# Fitting a minibinder to the loops of a plant makorin

A binding site made largely of loops poses a mixed chemical problem. Its nonpolar side chains favor burial, while its exposed backbone and charged groups need partners to replace the water they lose. Here such a site lies on the E3 ubiquitin-protein ligase makorin (MKRN) from Arabidopsis thaliana.

Target sequence: MSDRILCKFFVHGSCLKGENCEFSHDSKDPPNNVCTFYQKRICLYGSRCRYDHVRAASNLPLSSDSESLDRSISTTPSRHLQQQGDNNDGDKSSNVYCIHPREYPICSFAAAGDCPRGNQCPHMHGDLCNTCGKKCLHPFRPEEREEHTKECEKKQKHIEALKQSQDIECSVCLDRILSKATPGERKFGLLTECDHPFCIQCIRNWRSSAPVSGMDVNSTLRACPICRKLSYFVVPSVVWYSSPEEKKEIIDIYKAKLRSIDCKHFNFGNGNCPFGASCFYKHAYSDGHLEEVVLRHLGSQEGETVITDSIRLSEFLGGLQIF

Starting binder: SKVTIVVTVEGDPEELKRIAISLRSMARADGLKVEVRIETDGKTITVRVEGSPEEVAWFLMLLVLLAQKRGAKVTVEIDGEKISLDEWIKRAQEG

Modelled complex:
Amino acid sequence: MSDRILCKFFVHGSCLKGENCEFSHDSKDPPNNVCTFYQKRICLYGSRCRYDHVRAASNLPLSSDSESLDRSISTTPSRHLQQQGDNNDGDKSSNVYCIHPREYPICSFAAAGDCPRGNQCPHMHGDLCNTCGKKCLHPFRPEEREEHTKECEKKQKHIEALKQSQDIECSVCLDRILSKATPGERKFGLLTECDHPFCIQCIRNWRSSAPVSGMDVNSTLRACPICRKLSYFVVPSVVWYSSPEEKKEIIDIYKAKLRSIDCKHFNFGNGNCPFGASCFYKHAYSDGHLEEVVLRHLGSQEGETVITDSIRLSEFLGGLQIF
Amino acid sequence: SKVTIVVTVEGDPEELKRIAISLRSMARADGLKVEVRIETDGKTITVRVEGSPEEVAWFLMLLVLLAQKRGAKVTVEIDGEKISLDEWIKRAQEG
Repeated sequence: MSDRILCKFFVHGSCLKGENCEFSHDSKDPPNNVCTFYQKRICLYGSRCRYDHVRAASNLPLSSDSESLDRSISTTPSRHLQQQGDNNDGDKSSNVYCIHPREYPICSFAAAGDCPRGNQCPHMHGDLCNTCGKKCLHPFRPEEREEHTKECEKKQKHIEALKQSQDIECSVCLDRILSKATPGERKFGLLTECDHPFCIQCIRNWRSSAPVSGMDVNSTLRACPICRKLSYFVVPSVVWYSSPEEKKEIIDIYKAKLRSIDCKHFNFGNGNCPFGASCFYKHAYSDGHLEEVVLRHLGSQEGETVITDSIRLSEFLGGLQIF
Repeated sequence: SKVTIVVTVEGDPEELKRIAISLRSMARADGLKVEVRIETDGKTITVRVEGSPEEVAWFLMLLVLLAQKRGAKVTVEIDGEKISLDEWIKRAQEG
């Protein structure tokens, strides 16, 4: 690919950059890149444009229609800008106005996936997004390109996570979690301290069981049914993770949601939260300042306890009697 | 010391097949011996569970959860006495 474009100021003997010019001073190199926006009557730079303003070639000569054509295609910025009124009559140095490339819209058909006119389309086609495969990236609006790229990659990541989650079975019931009948049932119940998958129903039912005699609810029923690791909260999710980083992201999003909600057990400093520093909810006093976590609190008015040490399963079974 | 519990599970034949698979997957080789037999009527499973009292109680808690999900009736036999799932739940819930 040739990267050298003939300097138009060199051709006219007016280039001031000499040997430091970024454009070619070799007359054999191709002439300045033709400004496609000027050919479509949308270039706003006028004489300051670094590209050549050359009228588009056509099968019809530019003969006697040029003045009528100029009027019929005066989509120049002065006309577009002049829904507010045109009054810059004093600019004698410019008879043709172009729209800034940032202001020109891209073809909505190409942006949606496929333009039926192809290369014959009169509208600008966006650049290809490698993630979604659509020509939707505006060539001259870097903020929109970056925003689309972020949103598109986020959407694709979610789709891949759903695909990877389809075959995952609950560790208790062995049903495929995403095959359940309702959207509310098609959720995983993540445990922070282990990687055993559960459907949200199975893990919530486990945790909502009434305590048995001699059993500490938090140390037993908050343990994973399979590996017995303690997890203070169950985190609902519509997708499963494939890495520890994805797991942390899911948990952090859920924590952030809950931290916007005042903890009813903390009650603005007037109550005791059984989860202490492990609580996902907001612990704020009535003036809005946050609790500083120093010590765990033991006990709870609702029968829940803050776990400060593990309780052995043998202590639990001692209360049950041998069946 | 080890204990042995016999559990009888009654229900729809298709649900019982799923329960049997789940029960076998819950067995832990190191601390729990679980034997699952589907009776000839196809409507009953007999489960023999042997292990430490801790492991057996843990297994029974999981079985309660699974039976509730599958709509199965569970009877636990302790020292020759049969106890319904409802009665076991009640005793386990009393503090």

All structures and outcomes below are computed rather than measured, so experiments could tell a different story. Binder residues are numbered 1 to 95, and every higher number mentioned belongs to the target. Each design is made from the running best and compared with it.

## 1. W58F

W58, on the binder's second helix, lies against target residues W206, T220, A223, P225, R228 and L313, and hydrogen-bonds to the P225 backbone. With phenylalanine, predicted binding is reduced, and the start remains the running best.

The variant cannot be placed reliably on the target, so its contacts are unknown. The smaller ring and missing indole NH are plausible causes.

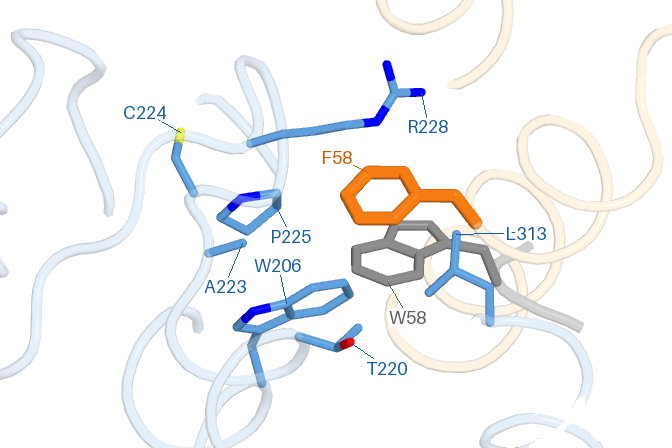
W58F, with the old side chain gray, the new one orange, and target residues including W206, P225 and R228 blue. Here and below, any dashes link polar atoms that lie close in one sampled model; the discussion ignores those that don't recur across predictions.

## 2. M26L

M26, on the first helix, rests against the target's V172. The modelled interface improves greatly with leucine, and this design becomes the running best.

L26 itself only grazes S171, V172 and I226, but the binder shifts. S22 gains a hydrogen bond to the C173 backbone, W58 reaches M215 and L66 meets V172, while some contacts, including L62 with P225, disappear. The benefit probably comes from this reseating.

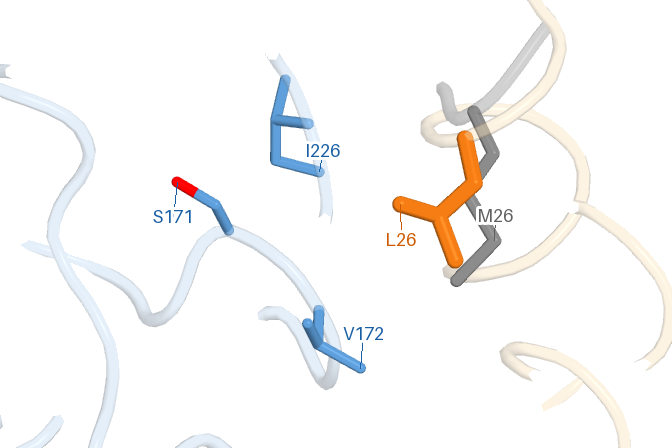
M26L beside target residues S171, V172 and I226.

## 3. V64K

V64, on the second helix, has no lasting contact with the target. Lysine is predicted to be neutral and is not kept.

K64 finds no steady partner either, which likely explains why its charge is tolerated despite small rearrangements elsewhere.

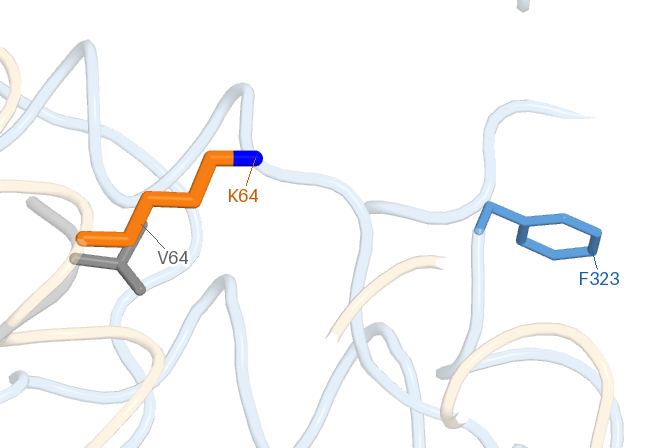
V64K with the target's F323.

## 4. W58M+L65M

W58 spans the target surface from W206 to R228, while L65, further along the same helix, touches N205 and W206. The pair is predicted to destabilize the complex severely and is dropped.

M58 retains W206 and R228 but loses the other tryptophan contacts, including the hydrogen bond. M65 adds C202, and the binder moves, breaking the S22 bond to C173. Given design 1, losing the indole is the likelier cause, although the substitutions are not separated here.

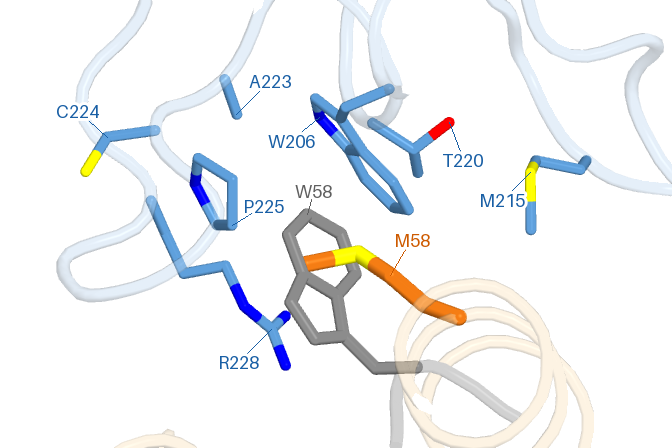
W58M among target residues including W206, M215, P225 and R228.

## 5. R18Y+E94L

R18, on the first helix, forms a salt bridge with the target's D175 and a hydrogen bond to the L174 backbone. E94, on the third helix, brushes S213. Predicted binding is sharply reduced, so neither substitution stays.

Y18 only skims C173, L174 and D175, L94 has no stable partner, and S22 loses its bond to C173. Removing a positive charge beside D175 may be responsible, but a cost from E94L cannot be excluded.

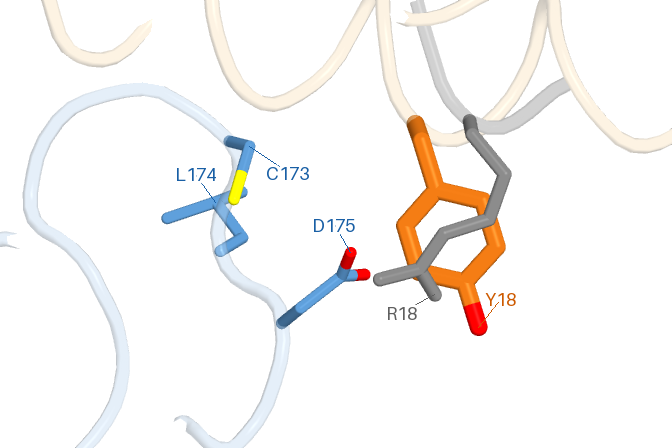
R18Y beside target residues C173, L174 and D175.

## 6. L65I+Q68K

On the second helix, L65 leans on the target's N205 and W206, and Q68 makes glancing contact with I322 and F323. Together the substitutions are predicted to be beneficial, and both join the running best.

I65 keeps the same partners, while K68 has no persistent contact. These contacts do not explain the gain, and neither substitution can be credited alone.

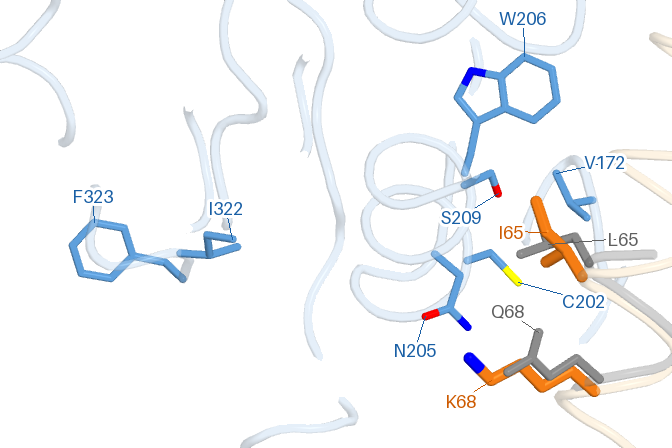
L65I+Q68K with target residues including N205, W206, I322 and F323.

## 7. A92H

A92, on the third helix, hydrogen-bonds through its backbone to the target's S213. Histidine leaves predicted binding essentially unchanged, so alanine stays.

H92 keeps that bond and adds one between the backbones, while E54 gains a salt bridge with R228. Because the link to S213 uses the main chain, the side chain may matter little.

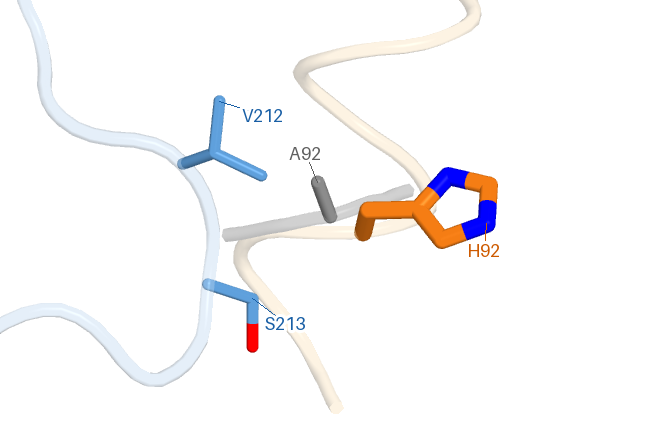
A92H next to target residues V212 and S213.

## 8. S22Y

S22, on the first helix, hydrogen-bonds to the target backbone at V172 and C173. The modelled interface deteriorates drastically with tyrosine, and serine is retained.

No dependable binding arrangement emerges. Both residues carry a hydroxyl, but tyrosine holds it beyond a bulky ring that probably cannot fit so close to the loop.

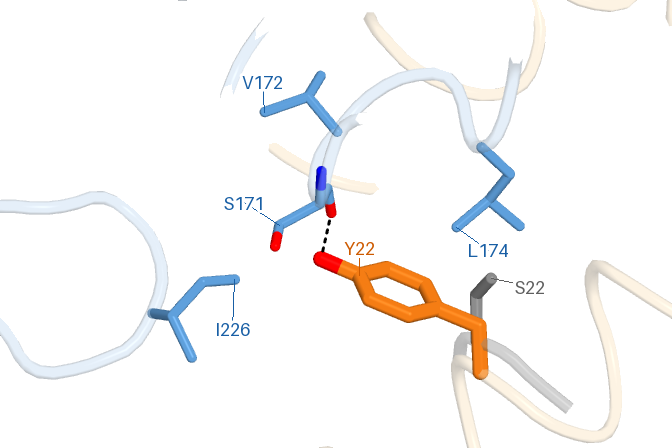
S22Y, with the old binder overlaid on the new pose, near target residues S171, V172, L174 and I226.

## 9. D30K

D30, also on the first helix, makes no sustained contact with the target. Lysine is predicted to be deleterious and is set aside.

K30 lies against I226 and hydrogen-bonds to its backbone, but also brings positive charge close to R228. The E55 salt bridge to R228 disappears, as do the S22 bond to V172 and the W58 contact with T220. Repulsion may outweigh the new contacts.

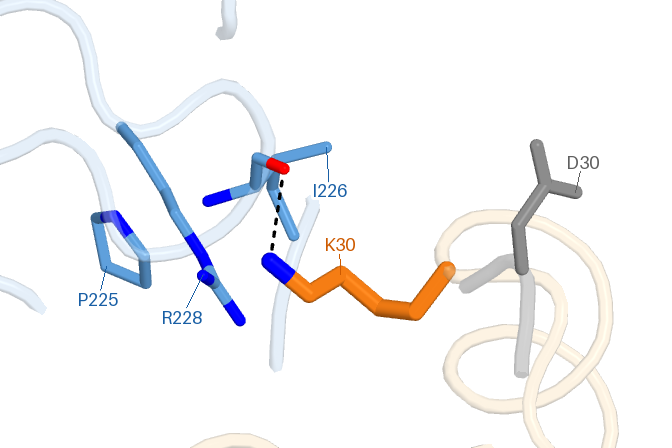
D30K, with the old binder overlaid on the new pose, beside target residues P225, I226 and R228.

## 10. D30E

Glutamate lengthens the unengaged D30 side chain while preserving its charge. The predicted effect is neutral, and the running best stands.

E30 also lacks a steady partner. The binder shifts, gaining contacts such as I5 with F323 and losing others such as W88 with V212, in what appears to be an even trade.

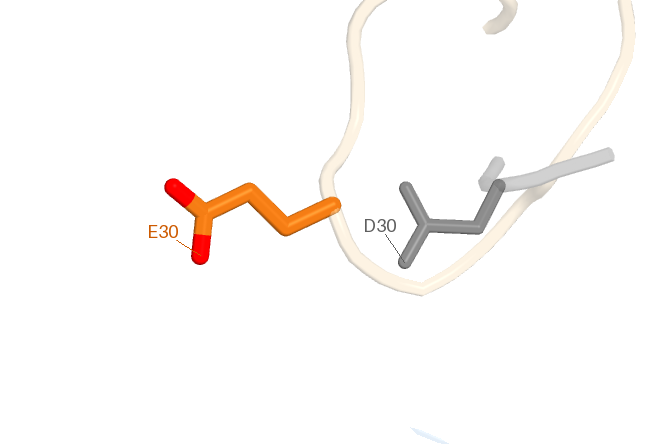
D30E, with the old binder overlaid on the new pose and no target residue near enough to draw.

## 11. D30L

Leucine replaces the same partnerless aspartate with a nonpolar side chain. Predicted binding is slightly improved, making this the running best.

L30 settles against I226, S25 meets L174, and L62 regains P225. Some contacts go, including the E55 salt bridge to R228, so that loss alone is unlikely to explain design 9. Leucine probably helps by reaching I226 without placing a positive charge near R228.

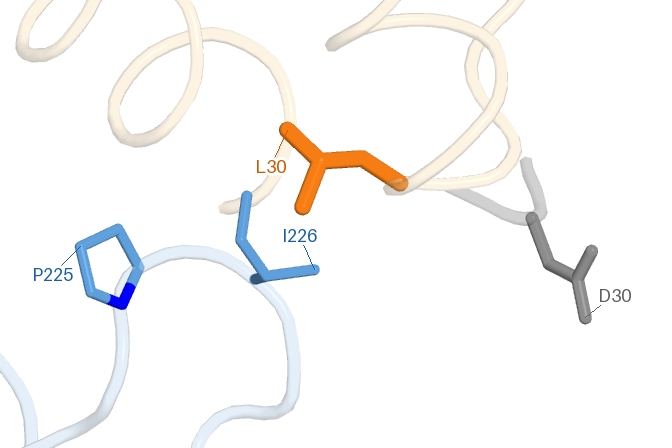
D30L, with the old binder overlaid on the new pose, beside target residues P225 and I226.

## 12. K68L

K68, carried forward from design 6, has no regular partner on the target. Leucine is predicted neither to stabilize nor to destabilize the complex appreciably, and is not adopted.

L68 touches F323 and R18 forms a salt bridge with D175, while S25 loses L174. F323 ends the target chain and may be too mobile to reward extra packing.

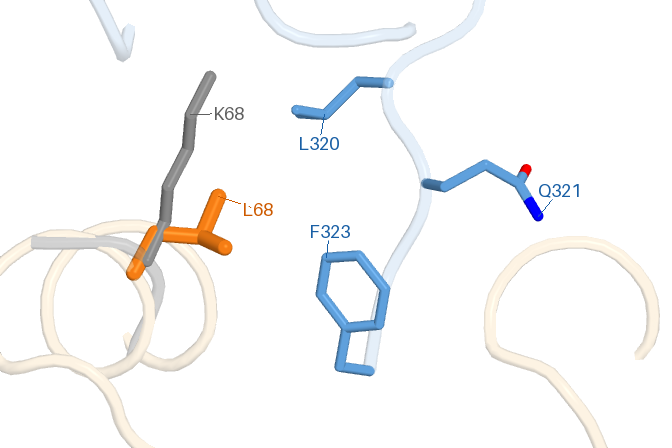
K68L with target residues L320, Q321 and F323.

## 13. V64M

V64 still does not engage the target in the running best. With methionine, predicted binding is about the same, and valine remains.

The longer side chain finds no lasting contact either. Elsewhere, K69 gains C202 but loses its salt bridge with D175, among changes that seem to cancel out.

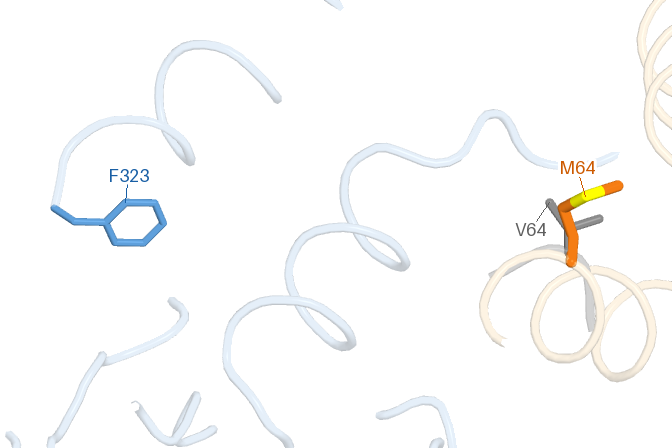
V64M with the target's F323.

## 14. V64S

Serine puts a small polar group in place of the same unengaged valine. The substitution is predicted to be neutral and is not carried forward.

Like lysine and methionine, serine makes no steady target contact here, suggesting that position 64 contributes little to the interface.

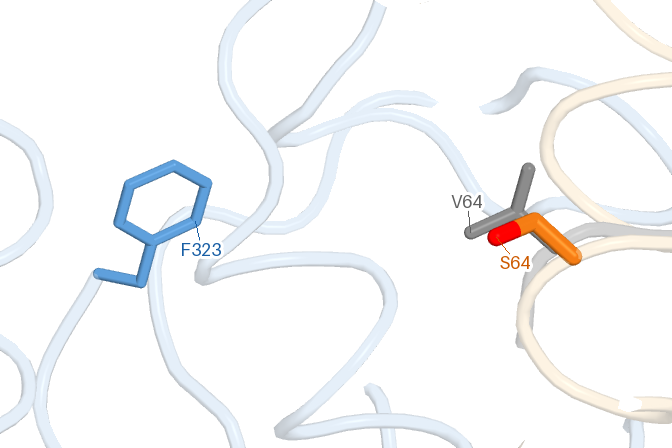
V64S with the target's F323.

## The resulting binder

The overall best is design 11, which carries M26L+D30L+L65I+Q68K. Its interface is modelled with confidence, and its predicted binding is greatly improved over the start.

Final sequence: SKVTIVVTVEGDPEELKRIAISLRSLARALGLKVEVRIETDGKTITVRVEGSPEEVAWFLMLLVILAKKRGAKVTVEIDGEKISLDEWIKRAQEG

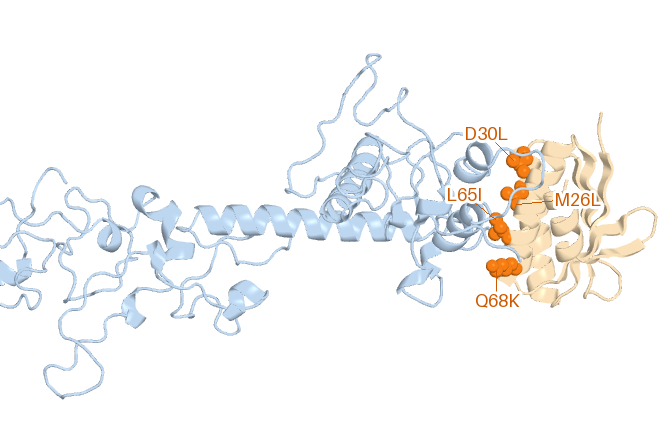
The whole final complex, with the target pale blue, the binder pale orange, and side chains that differ from the start as orange spheres.

## What this target wants

The predictions favor a nonpolar face on the binder's second helix. Tryptophan at 58 supplies both a broad ring and a hydrogen bond to the target's P225 backbone. M61, L62 and I65 join it around W206, while L66 covers V172 and C173. Isoleucine at 65 is favored together with lysine at 68, though their separate contributions are unknown.

Along the target loop from V172 to D175, the favored partners also include polar groups: a small hydrogen-bonding serine at 22, and positive side chains near D175. K69 and R70 form those salt bridges in the final model, and arginine at 18 is probably worth keeping. Leucine is strongly preferred to methionine at 26 and mildly preferred to aspartate at 30.

The predictions argue against shrinking W58, adding bulk at 22, placing positive charge at 30 near the target's R228, or combining R18Y with E94L. Positions 64 and 92 tolerate the substitutions tried, and added packing from 68 onto F323 brings no predicted benefit.